# Mutations in an antibody Fv against a DUF695 domain-containing protein

The Fv covered a largely polar surface of the DUF695 domain-containing protein, made up of a short loop, the strands on either side and a nearby strand bearing a tyrosine and a glutamate. Nothing was tested at the bench: all structures and binding effects were computed predictions.

Target: METSAKHFRFVNTKTDNVIYYYSVDYASSSENLKETLNAIKAQVATSNGLDINTLYWEEVREEEKNN

Starting Fv: VH: EVQLVESGGGLVQPGGSLRLSCAASGFEAYRRWMNWVRQAPGKGLEWVGEISPDEDEPTTHYAESVKGRFTISRDDSKNSLYLQMNSLKTEDTAVYYCARPGSFEYNPYGERRPTKPWGQGTTVTVSS VL: DIVMTQTPLSLSVTPGQPASISCKSSQSLLDGQGKNLLNWVLQKPGQSPQRLIYEASNRVSGVPDRFSGSGSGTDFTLKISRVEAEDVGVYYCMQILDTLTFGQGTKLEIK

This is the structural model for those sequences.
Amino acid sequence: METSAKHFRFVNTKTDNVIYYYSVDYASSSENLKETLNAIKAQVATSNGLDINTLYWEEVREEEKNN
Amino acid sequence: EVQLVESGGGLVQPGGSLRLSCAASGFEAYRRWMNWVRQAPGKGLEWVGEISPDEDEPTTHYAESVKGRFTISRDDSKNSLYLQMNSLKTEDTAVYYCARPGSFEYNPYGERRPTKPWGQGTTVTVSS
Amino acid sequence: DIVMTQTPLSLSVTPGQPASISCKSSQSLLDGQGKNLLNWVLQKPGQSPQRLIYEASNRVSGVPDRFSGSGSGTDFTLKISRVEAEDVGVYYCMQILDTLTFGQGTKLEIK
């Protein structure tokens, strides 16, 4: 049985560099998850000397390979 | 492939209005800082304005030369940006580009691919 | 605003000879990750501008290795080791740290 997990990346939206990855097993409520991701965004921005509005988190989706 | 396609340019009289469009593909424009840049004939490149990432409350900033006359907006359902230009002046004559400052986009396999910073541009001519 | 000052504004170069273009910024272009957010862009005649160098020294895929970028902070240089006819056009330095601002451009011509 595969465990279900969600994966997120935190992107510097000016350079397109990914500067942090975060994974969560079994999604919590969308409100709690969003709050967690925004808190991580703030921490990651501070740790990297970046304006918080430079970072954007987005879910990493497994997309089908070429059919 | 990341693509940006500018459109909506044309000939307009001073004092007139024009709306430019930028269709983005290969990425979601609301997730990146997006910009408008212009180049007057025989001149260098000039920044016009920007719109922040964020679906809900994007912020915008403008060059002093266009502030109060130009407005940047975004339609996320069409993955498009717009530049509304009002009170046009002859010095607004230029090729207009929408621009993404970052150098890369990630494909579905996590590999970095280089991106163009802008499209081919759309020409605005403000003339009597 | 971050002001970008580019020199020279014009170069006329014999084919096969080197060329060098300087770009200075009014503020450091280092970000918190230690990256220099400086691009070099070439606009060939009749074309839209294209990126050559990102993060001061990294060539975009497909750009010939005769192009090299160097510098850090406020002082940056683009060098072409052996100028070829296809290199004609206007070169701009462009910062992306805060908005997008550009040098005045350097027009490269072949003698």
């Amino acid at each position: 049985m595969e465990t279900s997990a969600k994966h997120f990346r935190f992107v510097n939206t000016k350079t397109d560099n990914v500067i942090y990855y975060y994974s969560v097993d079994y999604a919590s409520s969308s409100e709690n998850l969003k709050e967690t991701l925004n808190a991580i965004k703030a921490q990651v921005a501070t740790s990297n000397g970046l304006d918080i509005n430079t970072l954007y988190w987005e879910e990493v989706r497994e997309e089908e390979k070429n059919n | 492939e990341v693509q940006l396609v500018e459109s909506g340019g044309g000939l307009v009289q001073p004092g007139g209005s024009l709306r430019l469009s930028c269709a983005a593909s290969g990425f979601e424009a609301y997730r990146r800082w997006m910009n408008w840049v212009r180049q007057a004939p025989g001149k260098g490149l000039e920044w016009v304005g920007e719109i922040s990432p964020d679906e809900d409350e994007p912020t915008t900033h403008y060059a002093e030369s266009v502030k109060g006359r130009f407005t940047i907006s975004r339609d996320d359902s069409k993955n498009s940006l717009y530049l509304q230009m009002n009170s046009l002046k002859t010095e607004d004559t230029a090729v207009y580009y929408c621009a993404r400052p970052g150098s890369f986009e990630y494909n579905p396999y996590g590999e970095r691919r280089p991106t163009k910073p802008w499209g081919q541009g759309t020409t605005v001519t403000v003339s009597s | 605003d971050i002001v970008m000052t580019q020199t020279p504004l014009s170069l006329s170069v014999t084919p096969g000879q080197p060329a060098s273009i300087s770009c200075k910024s009014s503020q450091s272009l280092l970000d918190g990750q230690g990256k220099n957010l400086l691009n070099w862009v070439l606009q060939k005649p009749g074309q839209s501008p294209q990126r050559l160098i990102y993060e001061a020294s990294n060539r975009v895929s497909g750009v010939p290795d005769r192009f090299s970028g160097s510098g850090s902070g406020t002082d940056f240089t683009l060098k072409i080791s052996r100028v070829e006819a296809e290199d004609v056009g206007v070169y701009y330095c462009m910062q992306i740290l805060d908005t997008l601002t550009f040098g005045q451009g350097t027009k490269l011509e072949i003698k």

Numbering runs sequentially along each chain. Initially, VH Y30, R31 and P53 lay against target Y56. VH R31 and R32 formed salt bridges with target E58, as did VH R32 and R100 with target D16. CDR-H3 followed the target from K14 to V18, while VL reached target N12, T15, N17, N48 and L50.

## VH R31->I and VH R32->L

With VH R31->I and R32->L, predicted binding went down. Both CDR-H1 arginines had paired with target E58, and VH R32 also with target D16. The mutant could not be placed reliably, but aliphatic side chains cannot form salt bridges, so lost charge pairing was a plausible cause.

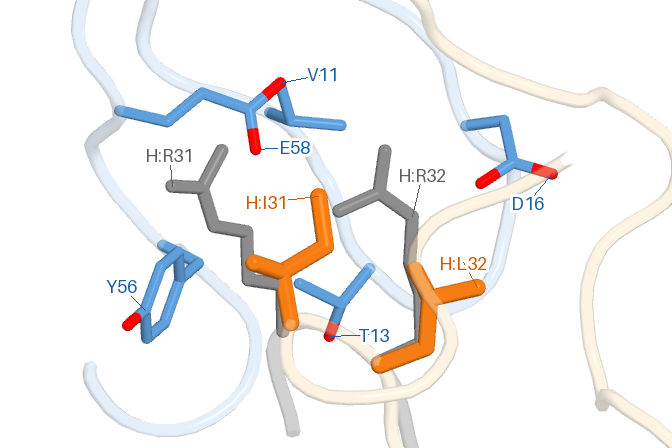
VH R31->I and R32->L overlaid on the parent pose near target D16, Y56 and E58, with old side chains gray, new ones orange and target residues blue. Each close-up shows one of several predicted models, with close polar atoms joined by dashes; the text follows the consensus of the predictions, so the two can differ.

## VH S103->T and VH R112->Q

The predicted affinity of the VH S103->T, R112->Q mutant stayed level with the parent sequence. VH position 103 bonded to target D16 through its backbone, which threonine preserved. Glutamine gave up the arginine's hydrogen bond to target N17, perhaps offset by new packing of VH Y106 against target R9. Neither mutation was kept.

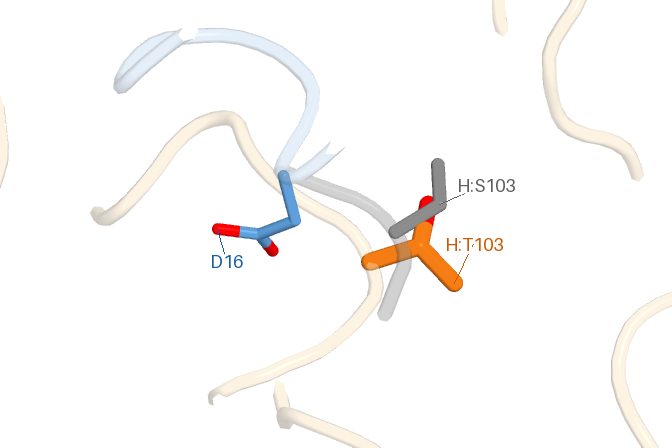
VH S103->T beside target D16.

## VH W33->L and VH P101->W

VH W33->L and P101->W were modeled together and appeared to enhance binding. VH W33 had rested on target K14; the smaller leucine lay against target T54 and made a backbone hydrogen bond to T13. VH position 101 only grazed target K14 before and after, but CDR-H3 gained contacts with target R9 and R61. The loops may have settled more closely, though neither mutation could be credited alone. Both entered the parent sequence.

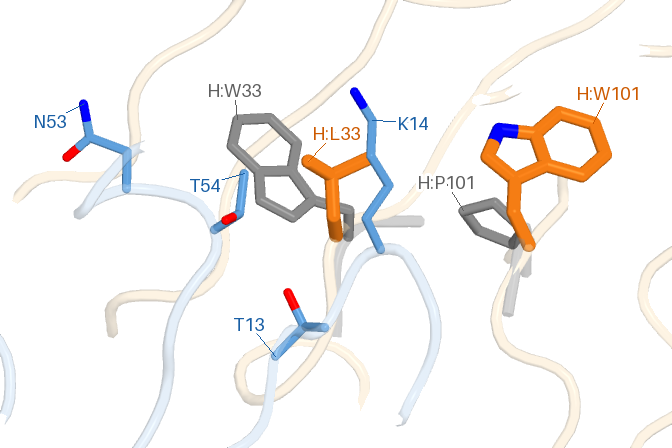
VH W33->L and P101->W with target T13, K14, N53 and T54.

## VH E55->W and VH Y109->S

Under VH E55->W and Y109->S, computed affinity held steady. Tryptophan lost the glutamate's hydrogen bond and packing with target Y56. Serine lost the tyrosine's packing on target R61 and E63, and the backbone bond from VH P108 to target R61 disappeared. These contacts apparently contributed little, and the parent sequence was retained.

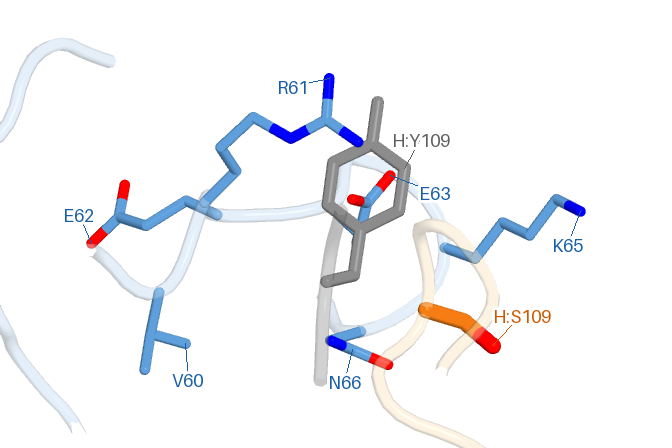
VH Y109->S near target R61, E63, K65 and N66.

## VH P53->Q and VH S103->G

With VH P53->Q and S103->G, the Fv was predicted to bind about as well as the parent sequence. Proline had touched target T13, T54 and Y56; glutamine met N53, L55 and Y56 and bonded to the L55 backbone. Glycine kept the backbone bond to target D16. A new salt bridge from VH E55 to target K34 may have helped balance those lost between VH R31 and target E58 and between VH R32 and target D16. The pair was set aside.

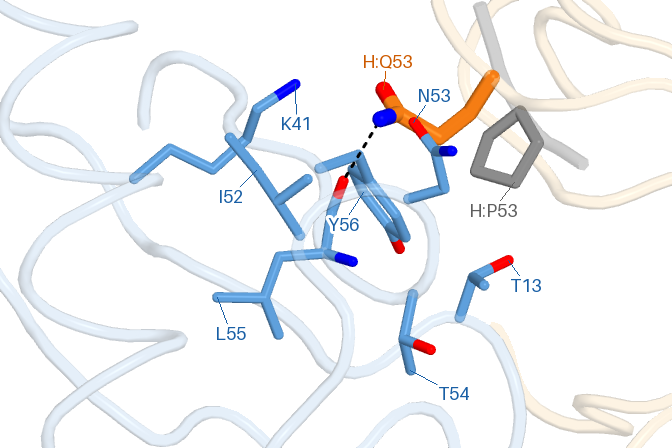
VH P53->Q among target T13, N53, T54, L55 and Y56.

## VH G102->D and VL Q33->Y

Predicted binding fell sharply with VH G102->D and VL Q33->Y. The glycine had shared a backbone hydrogen bond with target K14, and the glutamine had leaned on target I19. No dependable structure emerged. Aspartate might have crowded the target loop or repelled target D16, but the tyrosine could also have contributed.

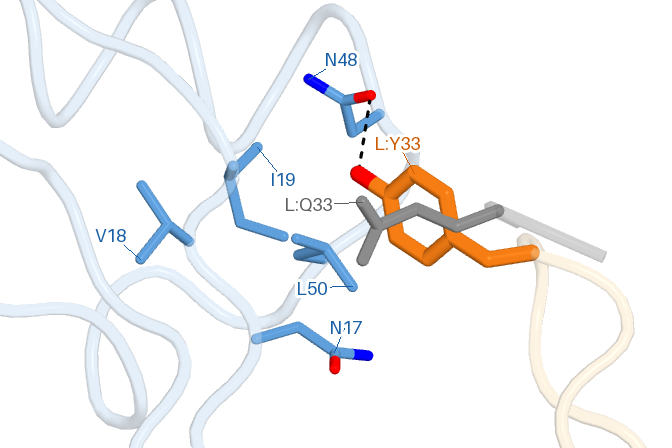
VL Q33->Y near target I19, N48 and L50.

## VH G102->E and VL G32->Y

The modeled affinity of the VH G102->E, VL G32->Y mutant sank far below that of the parent sequence. VL G32 had only brushed target N48, and the new contacts were uncertain. A second large loss involving VH G102 suggested that its close backbone approach to target K14 left little room for a side chain.

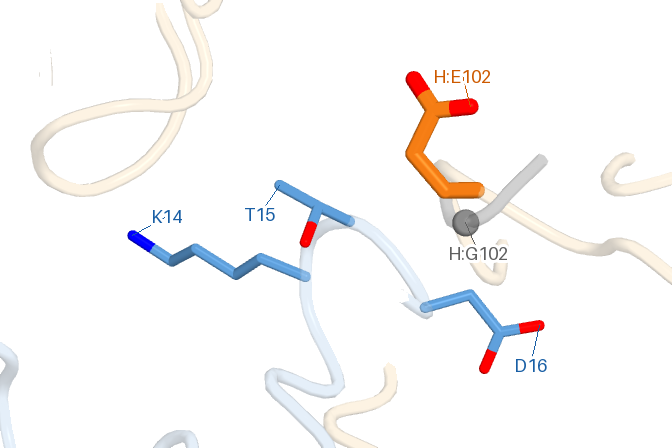
VH G102->E beside target K14, T15 and D16.

## VH G102->Y and VL T99->E

Modeling VH G102->Y with VL T99->E indicated severely impaired binding. VL T99 had scarcely reached target K14, and the mutant had no trustworthy pose. Because tyrosine is neutral, repulsion alone could not account for all the losses involving VH G102. Crowding or lost backbone flexibility fitted better, although each mutant carried a second mutation.

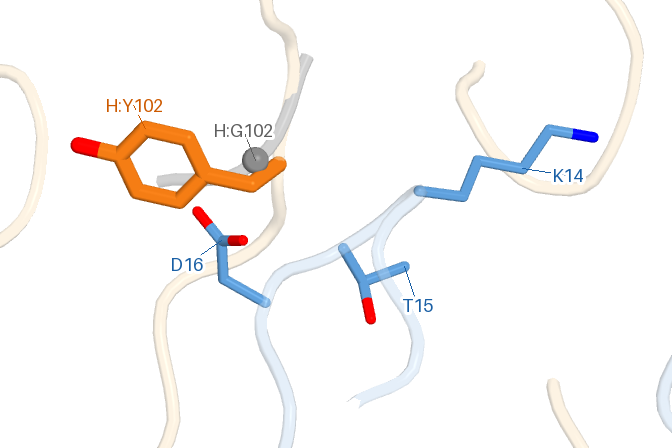
VH G102->Y overlaid on the parent pose beside target K14, T15 and D16.

## VH R31->Y and VH R112->L

Under VH R31->Y and R112->L, expected affinity went down. VH R31 had packed against target Y56 and paired with E58, whereas VH R112 made only glancing contact with target N17. The new arrangement was unresolved, but removing positive charge near an acidic patch offered a possible explanation.

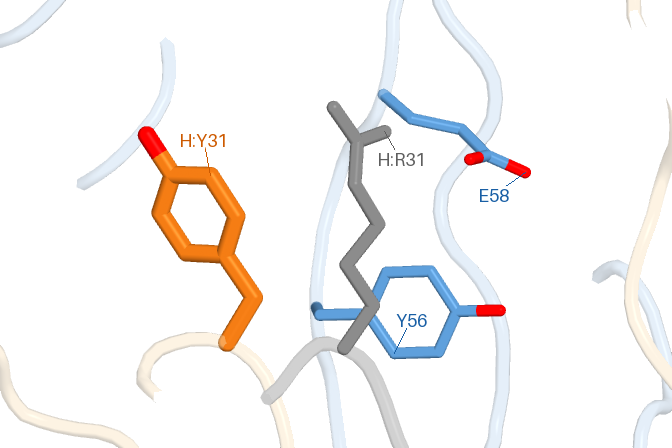
VH R31->Y beside target Y56 and E58.

## VH S103->G and VH G110->N

With VH S103->G and G110->N, the Fv ranked above the parent sequence in predicted binding. VH G110 had hardly reached the target; asparagine hydrogen-bonded to target R9 and packed against V60 and E63. VH G103 kept the backbone bond to target D16. VH R112 gained bonds to target D16 and N17, and VL Q33 to target N48, while contacts with target R61 were lost.

Since VH S103->G had appeared in a neutral pair, asparagine, whose amide can accept a hydrogen bond from arginine, was the likelier contributor, though it was never tested alone. Both mutations were carried forward.

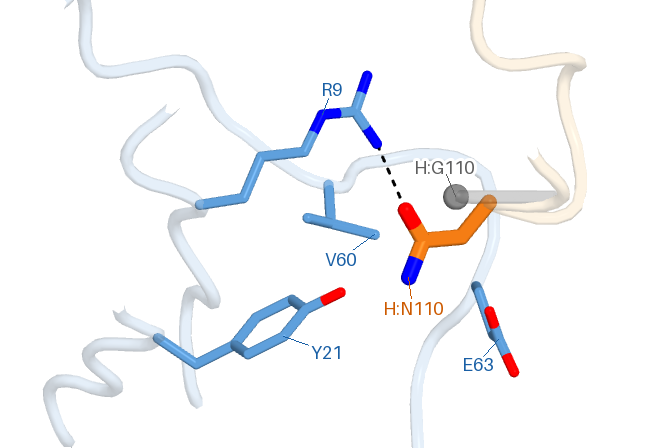
VH G110->N with target R9, Y21, V60 and E63.

## VH R32->D and VH Y109->N

Computed binding dropped steeply with VH R32->D and Y109->N. The arginine had touched target T13 and bridged D16 and E58, while the tyrosine only skimmed target E63. No reliable pose was obtained. Given the earlier tolerance of VH Y109->S, placing a carboxylate beside acidic target residues was the more probable cause.

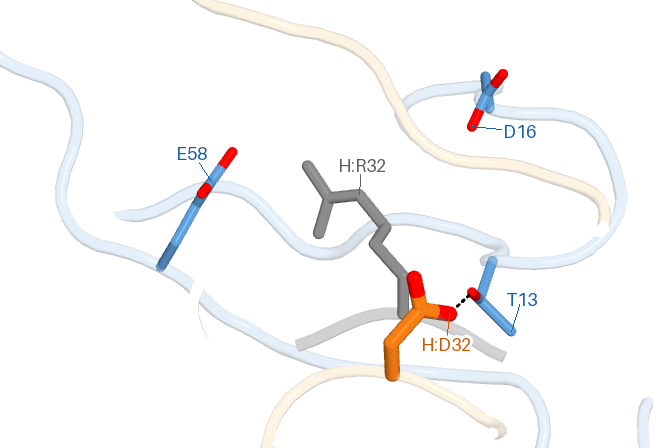
VH R32->D near target T13, D16 and E58.

## VH L33->Y and VH F104->R

The VH L33->Y, F104->R mutant's predicted affinity fell far below that of the parent sequence. Leucine had fitted against target T13 and K14, and phenylalanine against target D16, each also making a backbone hydrogen bond. The mutant's contacts could not be assigned, so either replacement might have disturbed this fit.

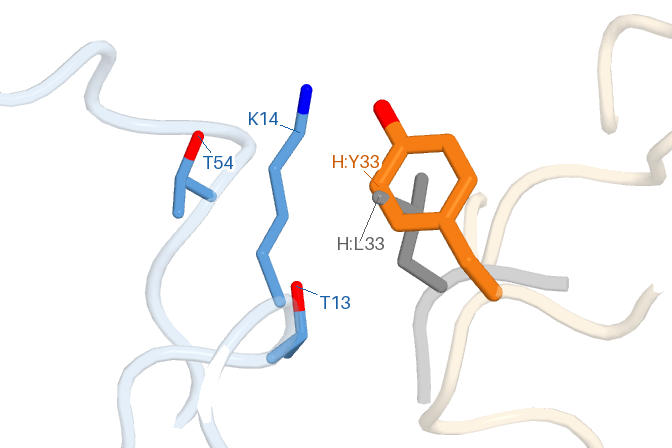
VH L33->Y near target T13, K14 and T54.

## VH R31->K and VH W101->T

In the model, VH R31->K with W101->T appeared to strengthen binding. Lysine stayed against target Y56 but lost the salt bridge to E58. Threonine packed against target K14, which tryptophan had merely grazed, and the VH G102 backbone bond moved from target K14 to T13. VH R112 gained a bond to the target T15 backbone, and VL Q33 reached target L50. A compact residue may have let CDR-H3 seat better, though the two effects were not separated. Both mutations joined the parent sequence.

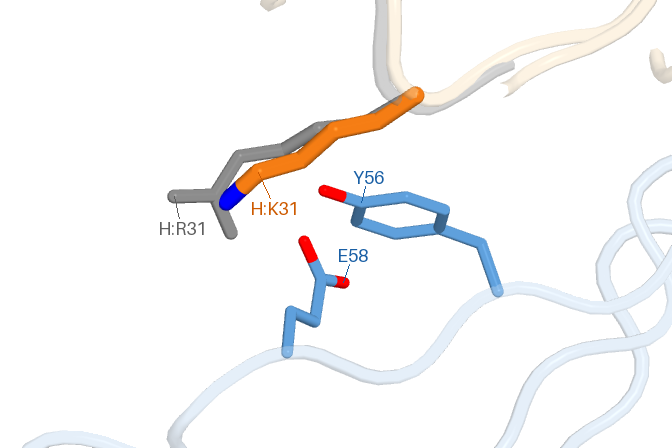
VH R31->K beside target Y56 and E58.

## VH G102->L and VL G32->R

Under VH G102->L and VL G32->R, predicted affinity declined. Leucine touched target T15 but lacked the glycine's backbone bond to T13. Arginine lay against target G49, previously a marginal contact, while VL Q33 traded packing on target L50 for a bond to the N48 backbone. The added contacts apparently did not repay those lost.

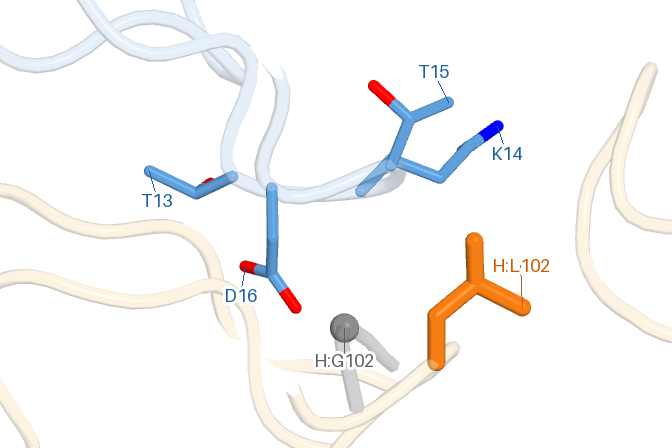
VH G102->L against target T13, K14, T15 and D16.

## VH R112->K and VL Q33->L

With VH R112->K and VL Q33->L, the Fv was expected to rank alongside the parent sequence as a binder. Lysine kept the bond to target N17 but not those to the T15 and D16 backbone. Leucine stayed against target N48 without a hydrogen bond and exchanged target L50 for I19. The lost bonds seemed dispensable or compensated, and neither mutation was adopted.

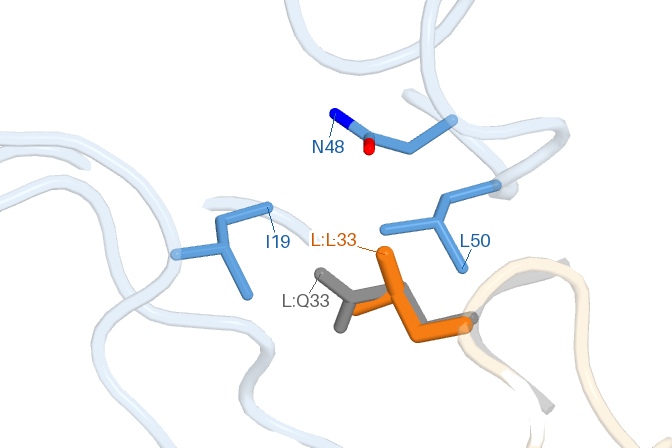
VL Q33->L with target I19, N48 and L50.

## VH R112->S and VL G32->F

Modeled binding went down with VH R112->S and VL G32->F. Serine lost the arginine's bonds to target T15, D16 and N17. Phenylalanine covered target S47, N48 and G49, where glycine had made little contact, but VL Q33 left target L50. VH K31 gained a salt bridge to target E58. Because VH R112->Q had been tolerated earlier without steady contacts, bulk at VL position 32 may have shared responsibility.

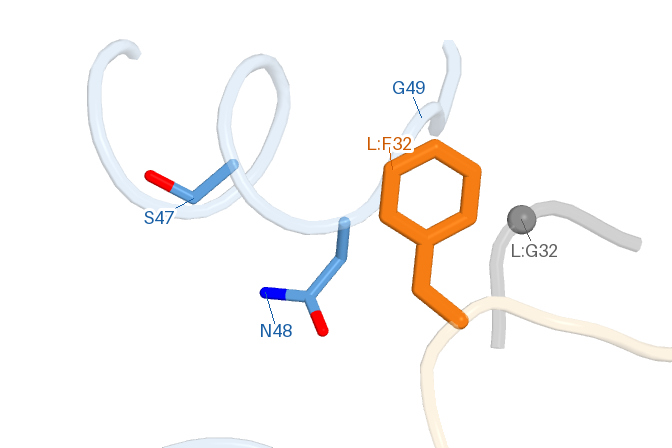
VL G32->F against target S47, N48 and G49.

## The resulting Fv

The best design came from the VH R31->K, W101->T mutant. Relative to the start it carried VH R31->K, W33->L, P101->T, S103->G and G110->N, with VL unchanged. It was predicted to bind far better than the starting Fv, and its interface was modeled with moderate confidence.

Final Fv: VH: EVQLVESGGGLVQPGGSLRLSCAASGFEAYKRLMNWVRQAPGKGLEWVGEISPDEDEPTTHYAESVKGRFTISRDDSKNSLYLQMNSLKTEDTAVYYCARTGGFEYNPYNERRPTKPWGQGTTVTVSS VL: DIVMTQTPLSLSVTPGQPASISCKSSQSLLDGQGKNLLNWVLQKPGQSPQRLIYEASNRVSGVPDRFSGSGSGTDFTLKISRVEAEDVGVYYCMQILDTLTFGQGTKLEIK

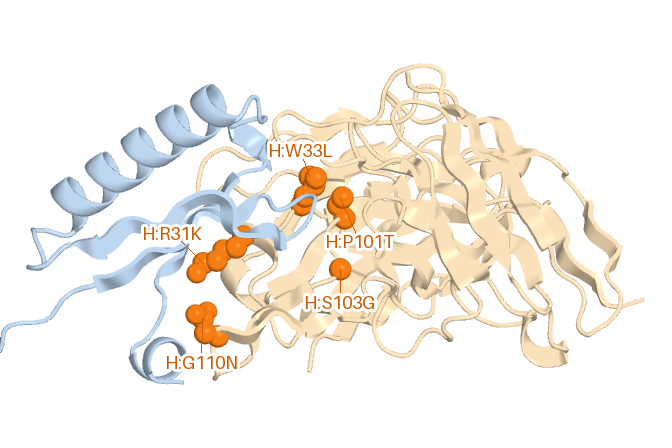
The whole final complex, with the target pale blue, the Fv pale orange and side chains differing from the start as orange spheres.

## What the predictions favored

The predictions favored a close fit along target T13 to N17, with backbone hydrogen bonds from VH G102, G103 and F104 and packing from modestly sized VH L33 and T101. Arginines at VH 32 and 100 suited target E58 and D16. VH Y30, P53 and a long basic residue at VH 31 covered target Y56, while VH Y106 and the amide of VH N110 engaged target R9. VH 55, 103 and 109 tolerated some variation, as did VL 33, and VH 112 accepted long polar side chains.

The mutations to avoid, all inferred from paired changes, were any replacement of VH G102, loss of positive charge at VH 31 or 32, and large side chains at VL 32. Aromatic residues at VH 33 also accompanied weaker predicted binding than leucine did.